User: The target is an anti-sigma factor antagonist from Cyanobacteriota.

Target sequence: MQLFRLTGLIDAFSEPAFRKVLTKCIEEGPQHLILDLSKIEFIDSSGLGVLVQLAKKVQDGGGTLQIVSNPRVTQTVKLVRLEKFLSLQPDLSTALANIETADSAGK

Starting nanobody, numbered sequentially along the chain: QVQLVESGGGMVQPGGSLRLSCAASGFDFSFSYMSWVRRAPGKGPEWVSDITLIIGAKYYADSVKGRFTISRDNAKNTLYLQMNSLKPEDTALYYCVKVEVFPWYDRYSWGQGTQVTVSS

The two are predicted to dock like this:
């Protein structure tokens, strides 16, 4: 399992760097990923687009992606109606529980 | 590829002892910041202990100070947690964690964990 905790901003200026790191991690093979955004101050449409693309890439590779969110990030995701494409969780405990449920189901 | 394999968990009575091991491969273990993290049933992850690079300074959560000892054997690429005076509240899945800190993100590589159960 790999956990990434991001800080600062996720926008058009910062997303290329984090996309590269996370894409490389995903390409290393199927795995459980947690992306902890609890400390993120702001996310724009470019950052949200990257999250959706990464979630799809993880799913296509047979892995799981859980996102630990905060109220600001969650509100932004809901405003653009992307909540159904992202597994947003309120805390790390919930994200870990969802990974365990997926493993028990054997899928 | 980072691989972390925990072992040494099991069932033990209160007051007992266990020694956890973590076999590390796929990275330069001697120059890695390592941690033990535990997760009790119905609770979130709790930090237990850290050891810094090389010989390493050691840090502990208040709940385990004086009972647990973290150590590393860089020649064997192995991290240890000696657990003494175990209590029922120490029951958890214990994870070996490699910690990497970067300017805009932290990366935590986790093993699958080893179960420790403290009960009569």
């Amino acid at each position: 399992m790999q956990l990434f905790r991001l800080t600062g901003l996720i926008d058009a200026f910062s997303e290329p760097a984090f996309r590269k790191v996370l894409t490389k991690c995903i390409e290393e093979g199927p795995q459980h990923l947690i992306l902890d955004l609890s400390k993120i101050e702001f996310i724009d449409s470019s950052g949200l687009g990257v999250l959706v693309q990464l979630a799809k890439k993880v799913q296509d590779g047979g892995g799981t992606l859980q996102i630990v969110s905060n109220p600001r990030v969650t509100q932004t995701v809901k405003l653009v109606r992307l909540e159904k494409f992202l597994s947003l969780q309120p805390d790390l405990s919930t994200a870990l529980a969802n990974i365990e449920t997926a493993d028990s189901a054997g899928k | 590829q980072v691989q972390l394999v925990e072992s040494g968990g099991g069932m033990v009575q209160p007051g007992g002892s266990l020694r956890l091991s973590c076999a590390a491969s796929g990275f330069d273990f001697s120059f890695s910041y390592m941690s033990w993290v535990r997760r009790a049933p119905g609770k979130g992850p709790e930090w237990v202990s850290d050891i810094t690079l090389i010989i390493g300074a050691k840090y502990y959560a208040d709940s385990v100070k004086g009972r647990f000892t973290i150590s590393r054997d860089n020649a064997k690429n192995t991290l240890y947690l000696q657990m003494n005076s175990l209590k029922p509240e120490d029951t958890a899945l214990y994870y070996c964690v490699k910690v990497e800190v970067f300017p805009w993100y932290d990366r935590y590589s986790w093993g699958q964990g080893t179960q420790v159960t403290v009960s009569s």

Reply: Every structure and effect described here is a computational prediction, not a measurement.

User: What do W104N, Y105F and D106G do together in the nanobody?

Reply: Predicted affinity decreases sharply. All three sit in the binder's CDR3 loop. In the starting design, W104 and D106 form backbone hydrogen bonds with target T7 and R5, respectively. W104 also touches target A17, while Y105 rests against target F4, L6 and V21. The variant has no reliable placement, and no single substitution can be blamed. The starting design remains the current lead.

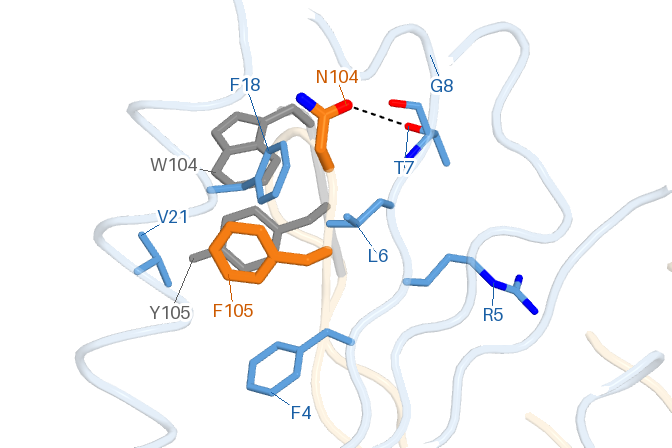
W104N and Y105F near target F4, L6, T7 and V21, with old side chains gray, new ones orange and target residues blue. These views use one predicted model apiece and draw its polar contacts as dashes; the text follows the consensus of the predictions, so the two can differ.

User: What about T52N, W104G and D106T?

Reply: This design is predicted to bind much more weakly. Binder T52, in CDR2, has no consistent target contact to lose. Glycine at 104 removes the tryptophan ring and makes the backbone more flexible, which may loosen its pairing with target T7, but the new arrangement is too uncertain to tell.

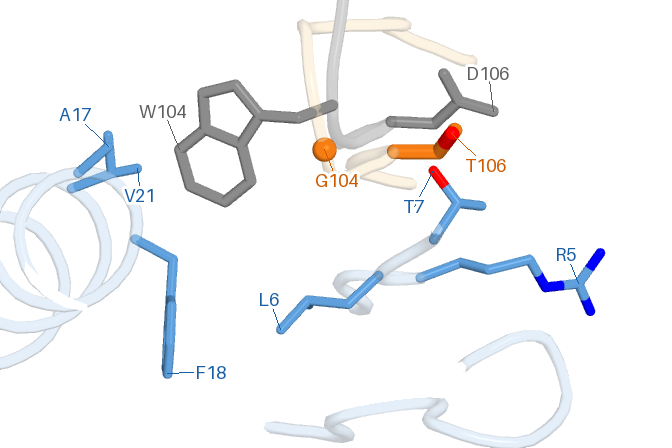
W104G and D106T beside target R5, T7, A17 and F18.

User: How does W104N fare with Y108Q?

Reply: The modelled interaction gets far weaker. Binder Y108, also in CDR3, pairs with the backbone of target L3, lies against L3 and R5, and hydrogen-bonds to R5. Trading two aromatic rings for small amides plausibly costs packing surface, though the resulting contacts are unresolved.

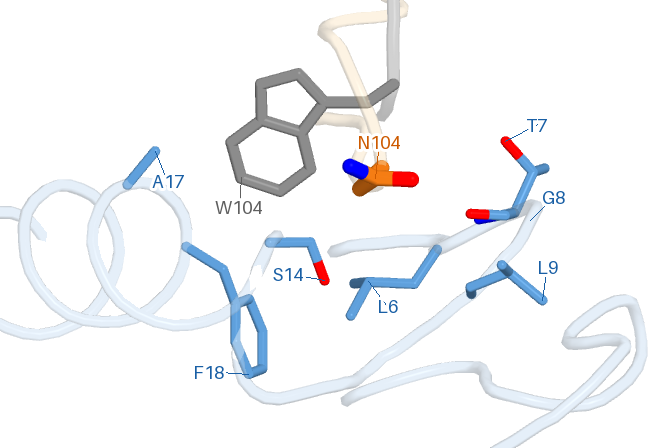
W104N near target L6, T7, A17 and F18.

User: And Y105W, D106F and S109N?

Reply: The combination is predicted to be very damaging. It enlarges three CDR3 side chains, including S109, which hydrogen-bonds to target Q2 in the current lead. Crowding is one possibility, but there is no dependable model of the complex to confirm it.

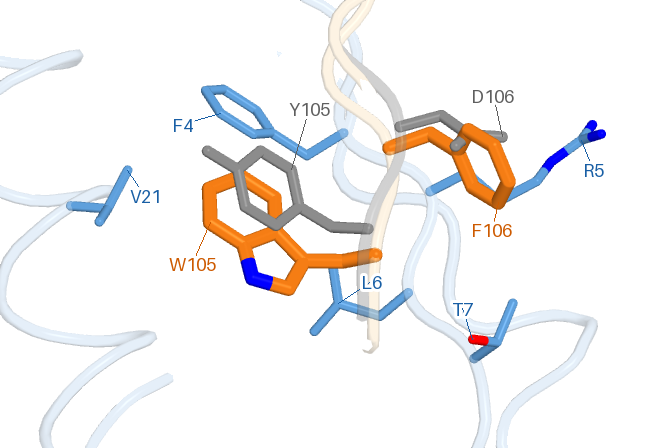
Y105W and D106F beside target F4, R5, L6 and V21.

User: What does D106T do alone?

Reply: It is predicted to weaken binding. The aspartate holds target R5 through the backbone, as threonine could in principle, yet the variant cannot be placed with confidence. The contacts do not explain the loss.

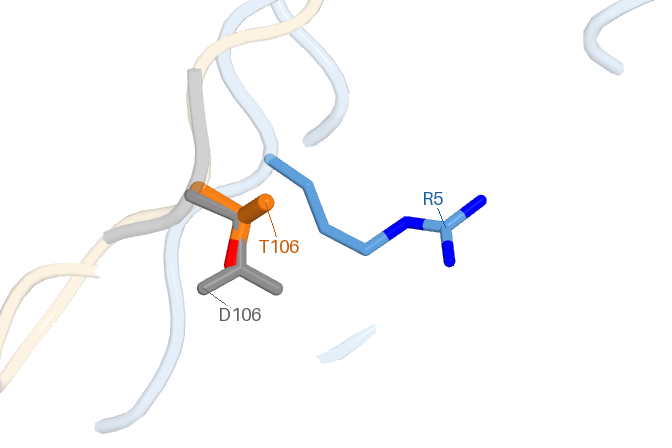
D106T next to target R5.

User: What if T52N and A57T accompany D106T?

Reply: Predicted affinity increases, and this design becomes the current lead with all three substitutions. Binder T106 keeps the backbone bond to target R5, while CDR2 positions 52 and 57 make no lasting target contact before or after. Since D106T alone is unfavorable, one or both CDR2 changes appear to help, perhaps indirectly through loop shape.

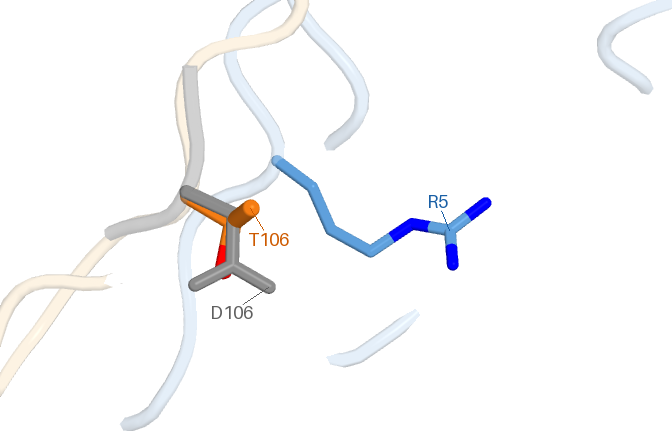
The D106T substitution with target R5.

User: What happens on adding K58I?

Reply: The modelled interaction gets stronger, so K58I joins the current lead. Neither lysine nor isoleucine at this CDR2 position steadily touches the target. The gain belongs to this one substitution, but direct contacts offer no reason for it.

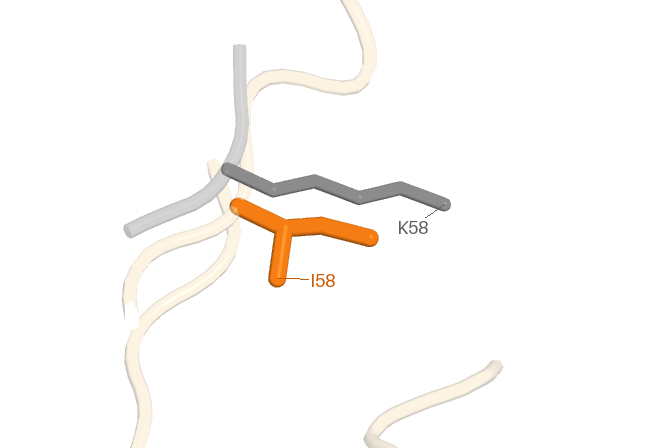
K58I, with no target residue close enough to be drawn.

User: How about Y105K?

Reply: It is predicted to weaken binding greatly. The tyrosine sits against target F4 and L6 on a strand and V21 on a helix. Lysine brings a charge to this hydrophobic patch and lacks a flat ring, a likely mismatch, and no clear binding arrangement emerges.

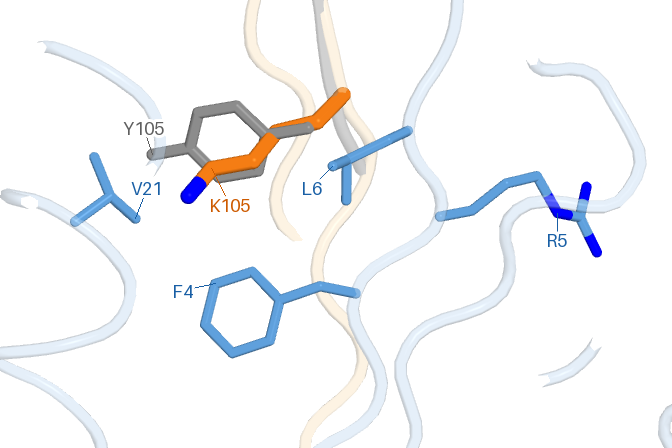
Y105K laid onto the earlier design's pose, near target F4, R5, L6 and V21.

User: And Y105K together with S109P?

Reply: Predicted affinity again falls far below that of the current lead. Proline restricts the backbone and cannot donate a hydrogen bond, so the link from binder S109 to target Q2 may suffer. However, the complex is poorly defined, and Y105K already produces a large loss alone.

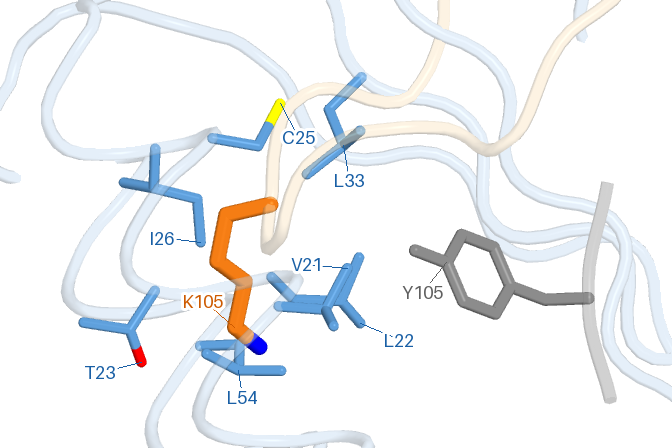
Y105K laid onto the earlier design's pose, with target V21, L22, C25 and I26.

User: What about Y105W with S109G?

Reply: This pair is predicted to be highly damaging. Tryptophan stays aromatic but may fit target F4, L6 and V21 less well than tyrosine, while glycine removes the serine hydroxyl near target Q2. Their effects cannot be separated, and the new contacts are uncertain.

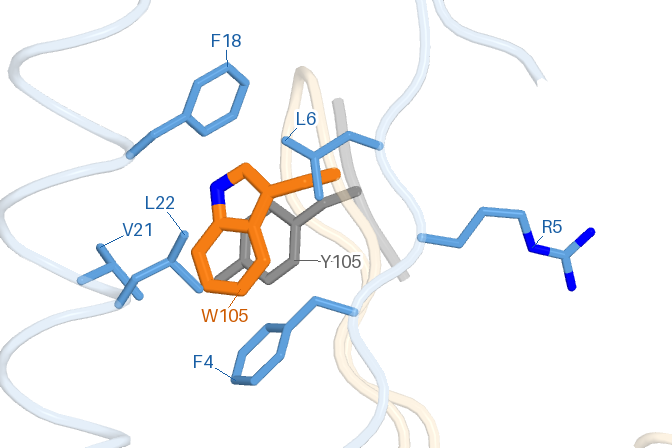
Y105W among target F4, L6, F18 and V21.

User: What comes of Y105I and R107V?

Reply: The design is predicted to bind far more weakly. In the current lead, CDR3 residue R107 hydrogen-bonds to target Q2, lies against F4 and forms a salt bridge with E28. Valine's side chain can supply neither polar interaction, and isoleucine at 105 lacks the ring. Either could matter, as the variant has no trustworthy placement to distinguish them.

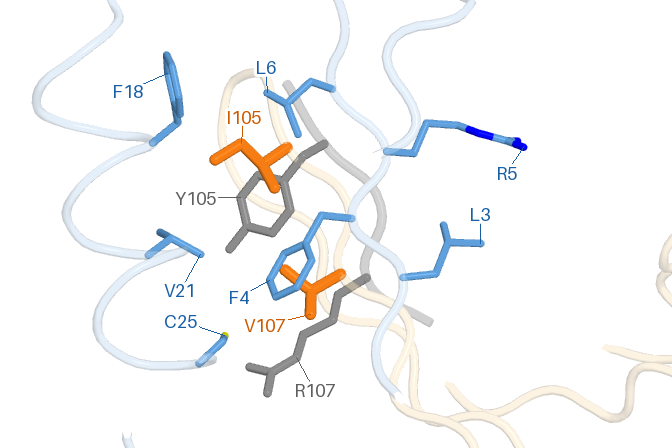
Y105I and R107V near target F4, L6, V21 and C25.

User: How do W104M, R107K and S109I fare?

Reply: The modelled interaction gets much weaker. In the current lead, W104 nestles against target L6, A17, F18 and V21 while bonding to T7. Methionine keeps hydrophobicity and lysine keeps positive charge, but neither copies the original shape, and isoleucine drops the hydroxyl near target Q2. These are possible causes only, since the bound geometry is unclear.

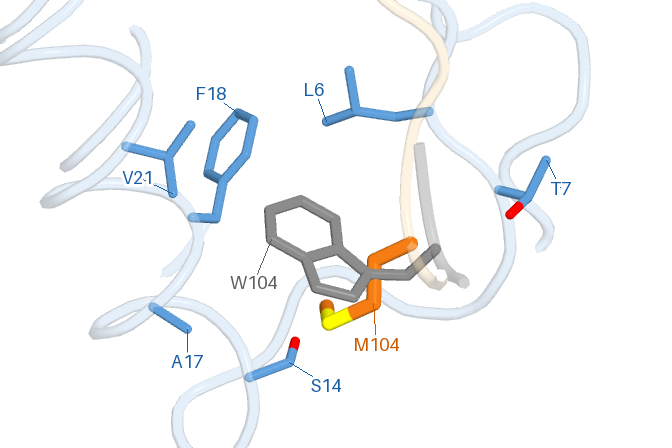
W104M beside target L6, T7, A17, F18 and V21.

User: And Y105L with R107Y?

Reply: Predicted affinity decreases steeply. Leucine offers the patch around target L6 a different shape, and tyrosine at 107 cannot form the salt bridge with target E28. No reliable complex shows what replaces those contacts.

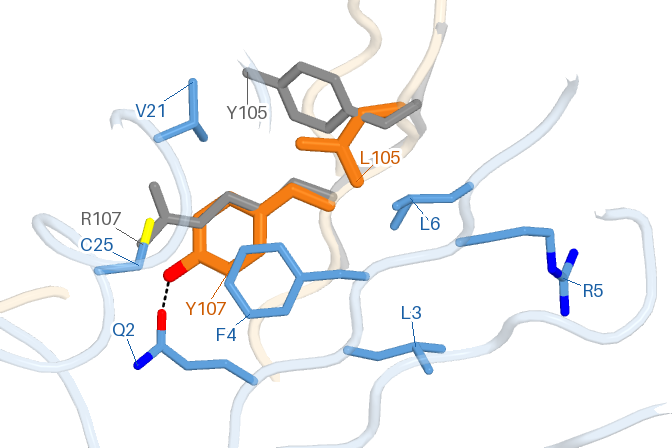
R107Y and Y105L near target Q2, F4, L6, V21 and C25.

User: What do P103Q and S109L do?

Reply: They are predicted to weaken binding. In CDR3, P103 only grazes target T7, and glutamine there finds no steady partner. Binder L109 rests against target Q2 and P30 in place of serine's hydrogen bond to Q2, and binder R107 loses its salt bridge with target E28. The added packing seems not to repay the lost polar contacts, though removing proline's rigidity may also contribute.

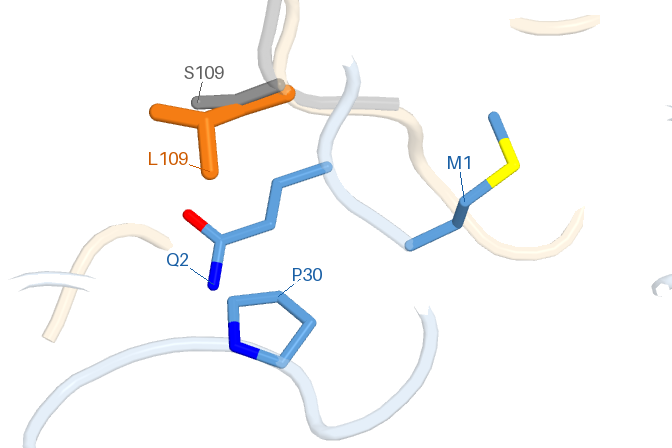
S109L with target M1, Q2 and P30.

User: What about Y105F alone?

Reply: It is predicted to be severely damaging. Phenylalanine keeps the ring that meets target F4, L6 and V21 and lacks only the hydroxyl, yet the binder no longer settles convincingly on the target. This suggests that hydrophobicity and aromaticity are not enough here, although the contacts do not reveal what the hydroxyl contributes.

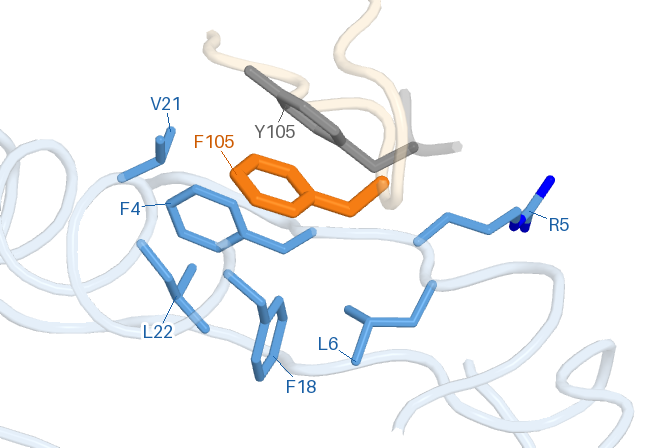
Y105F among target F4, L6, F18 and V21.

User: What about L53A with Y108E?

Reply: This design is predicted to bind more tightly, and both substitutions enter the current lead. Binder E108 preserves tyrosine's backbone bond and packing with target L3 and adds a salt bridge to target R5. Binder framework residue W47 now touches that arginine too. Charge pairing is a plausible cause, but L53A in CDR2 may contribute, despite making no persistent target contact before or after.

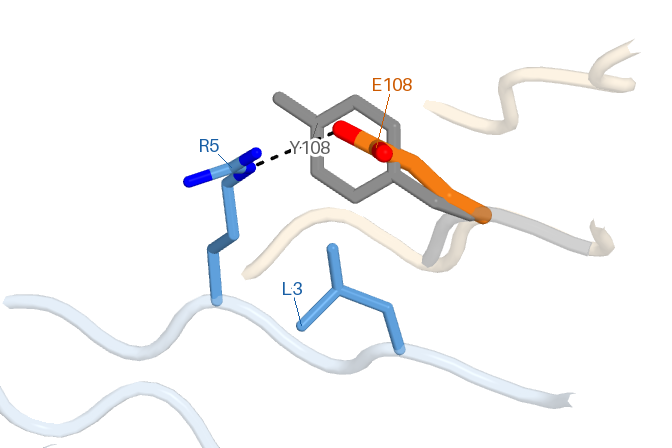
Y108E beside target L3 and R5.

User: And T106F?

Reply: Predicted affinity decreases by a large margin. Phenylalanine keeps the backbone bond to target R5 and adds packing against it, but binder framework residue W110 loses its contact with target L3. The bulky ring may shift the neighboring segment, although these modest changes hardly explain so large a loss.

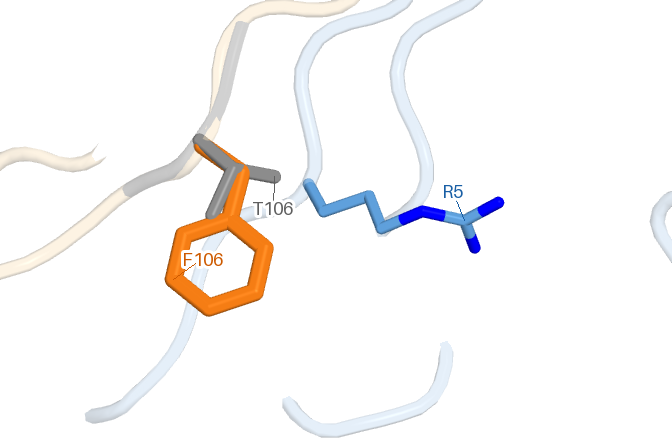
T106F next to target R5.

User: Which design ranks best overall?

Reply: The one carrying T52N, L53A, A57T, K58I, D106T and Y108E. It is predicted to bind far more tightly than the start, with moderate confidence in its modelled interface.

Its sequence: QVQLVESGGGMVQPGGSLRLSCAASGFDFSFSYMSWVRRAPGKGPEWVSDINAIIGTIYYADSVKGRFTISRDNAKNTLYLQMNSLKPEDTALYYCVKVEVFPWYTRESWGQGTQVTVSS

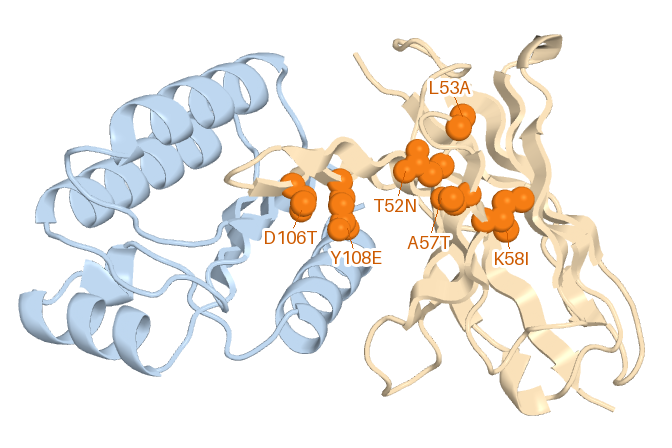
The whole final complex, with the target pale blue, the binder pale orange and side chains that differ from the start as orange spheres.

User: What does this target want from a binder?

Reply: The predictions favor an extended segment running along the target's N-terminal strand, with binder W104, T106, E108 and W110 making backbone bonds to target T7, R5, L3 and M1, respectively. The framework adds a second patch: binder P45 meets target L92 and L96, while binder R39 and Y95 make polar contacts with target E100.

Among binder side chains, the clearest preference is tyrosine at 105, against target F4, L6 and V21. Combined substitutions also point to tryptophan at 104 against target F18, arginine at 107 for target E28, glutamate at 108 for target R5, and a small polar serine at 109 for target Q2. Compact threonine suits 106 when accompanied by the CDR2 changes, whose benefit appears indirect.

The predictions argue against replacing Y105, even with phenylalanine, or placing a bulky ring at 106. Less directly, they also disfavor shrinking W104 or giving up the polar contacts of R107 and S109.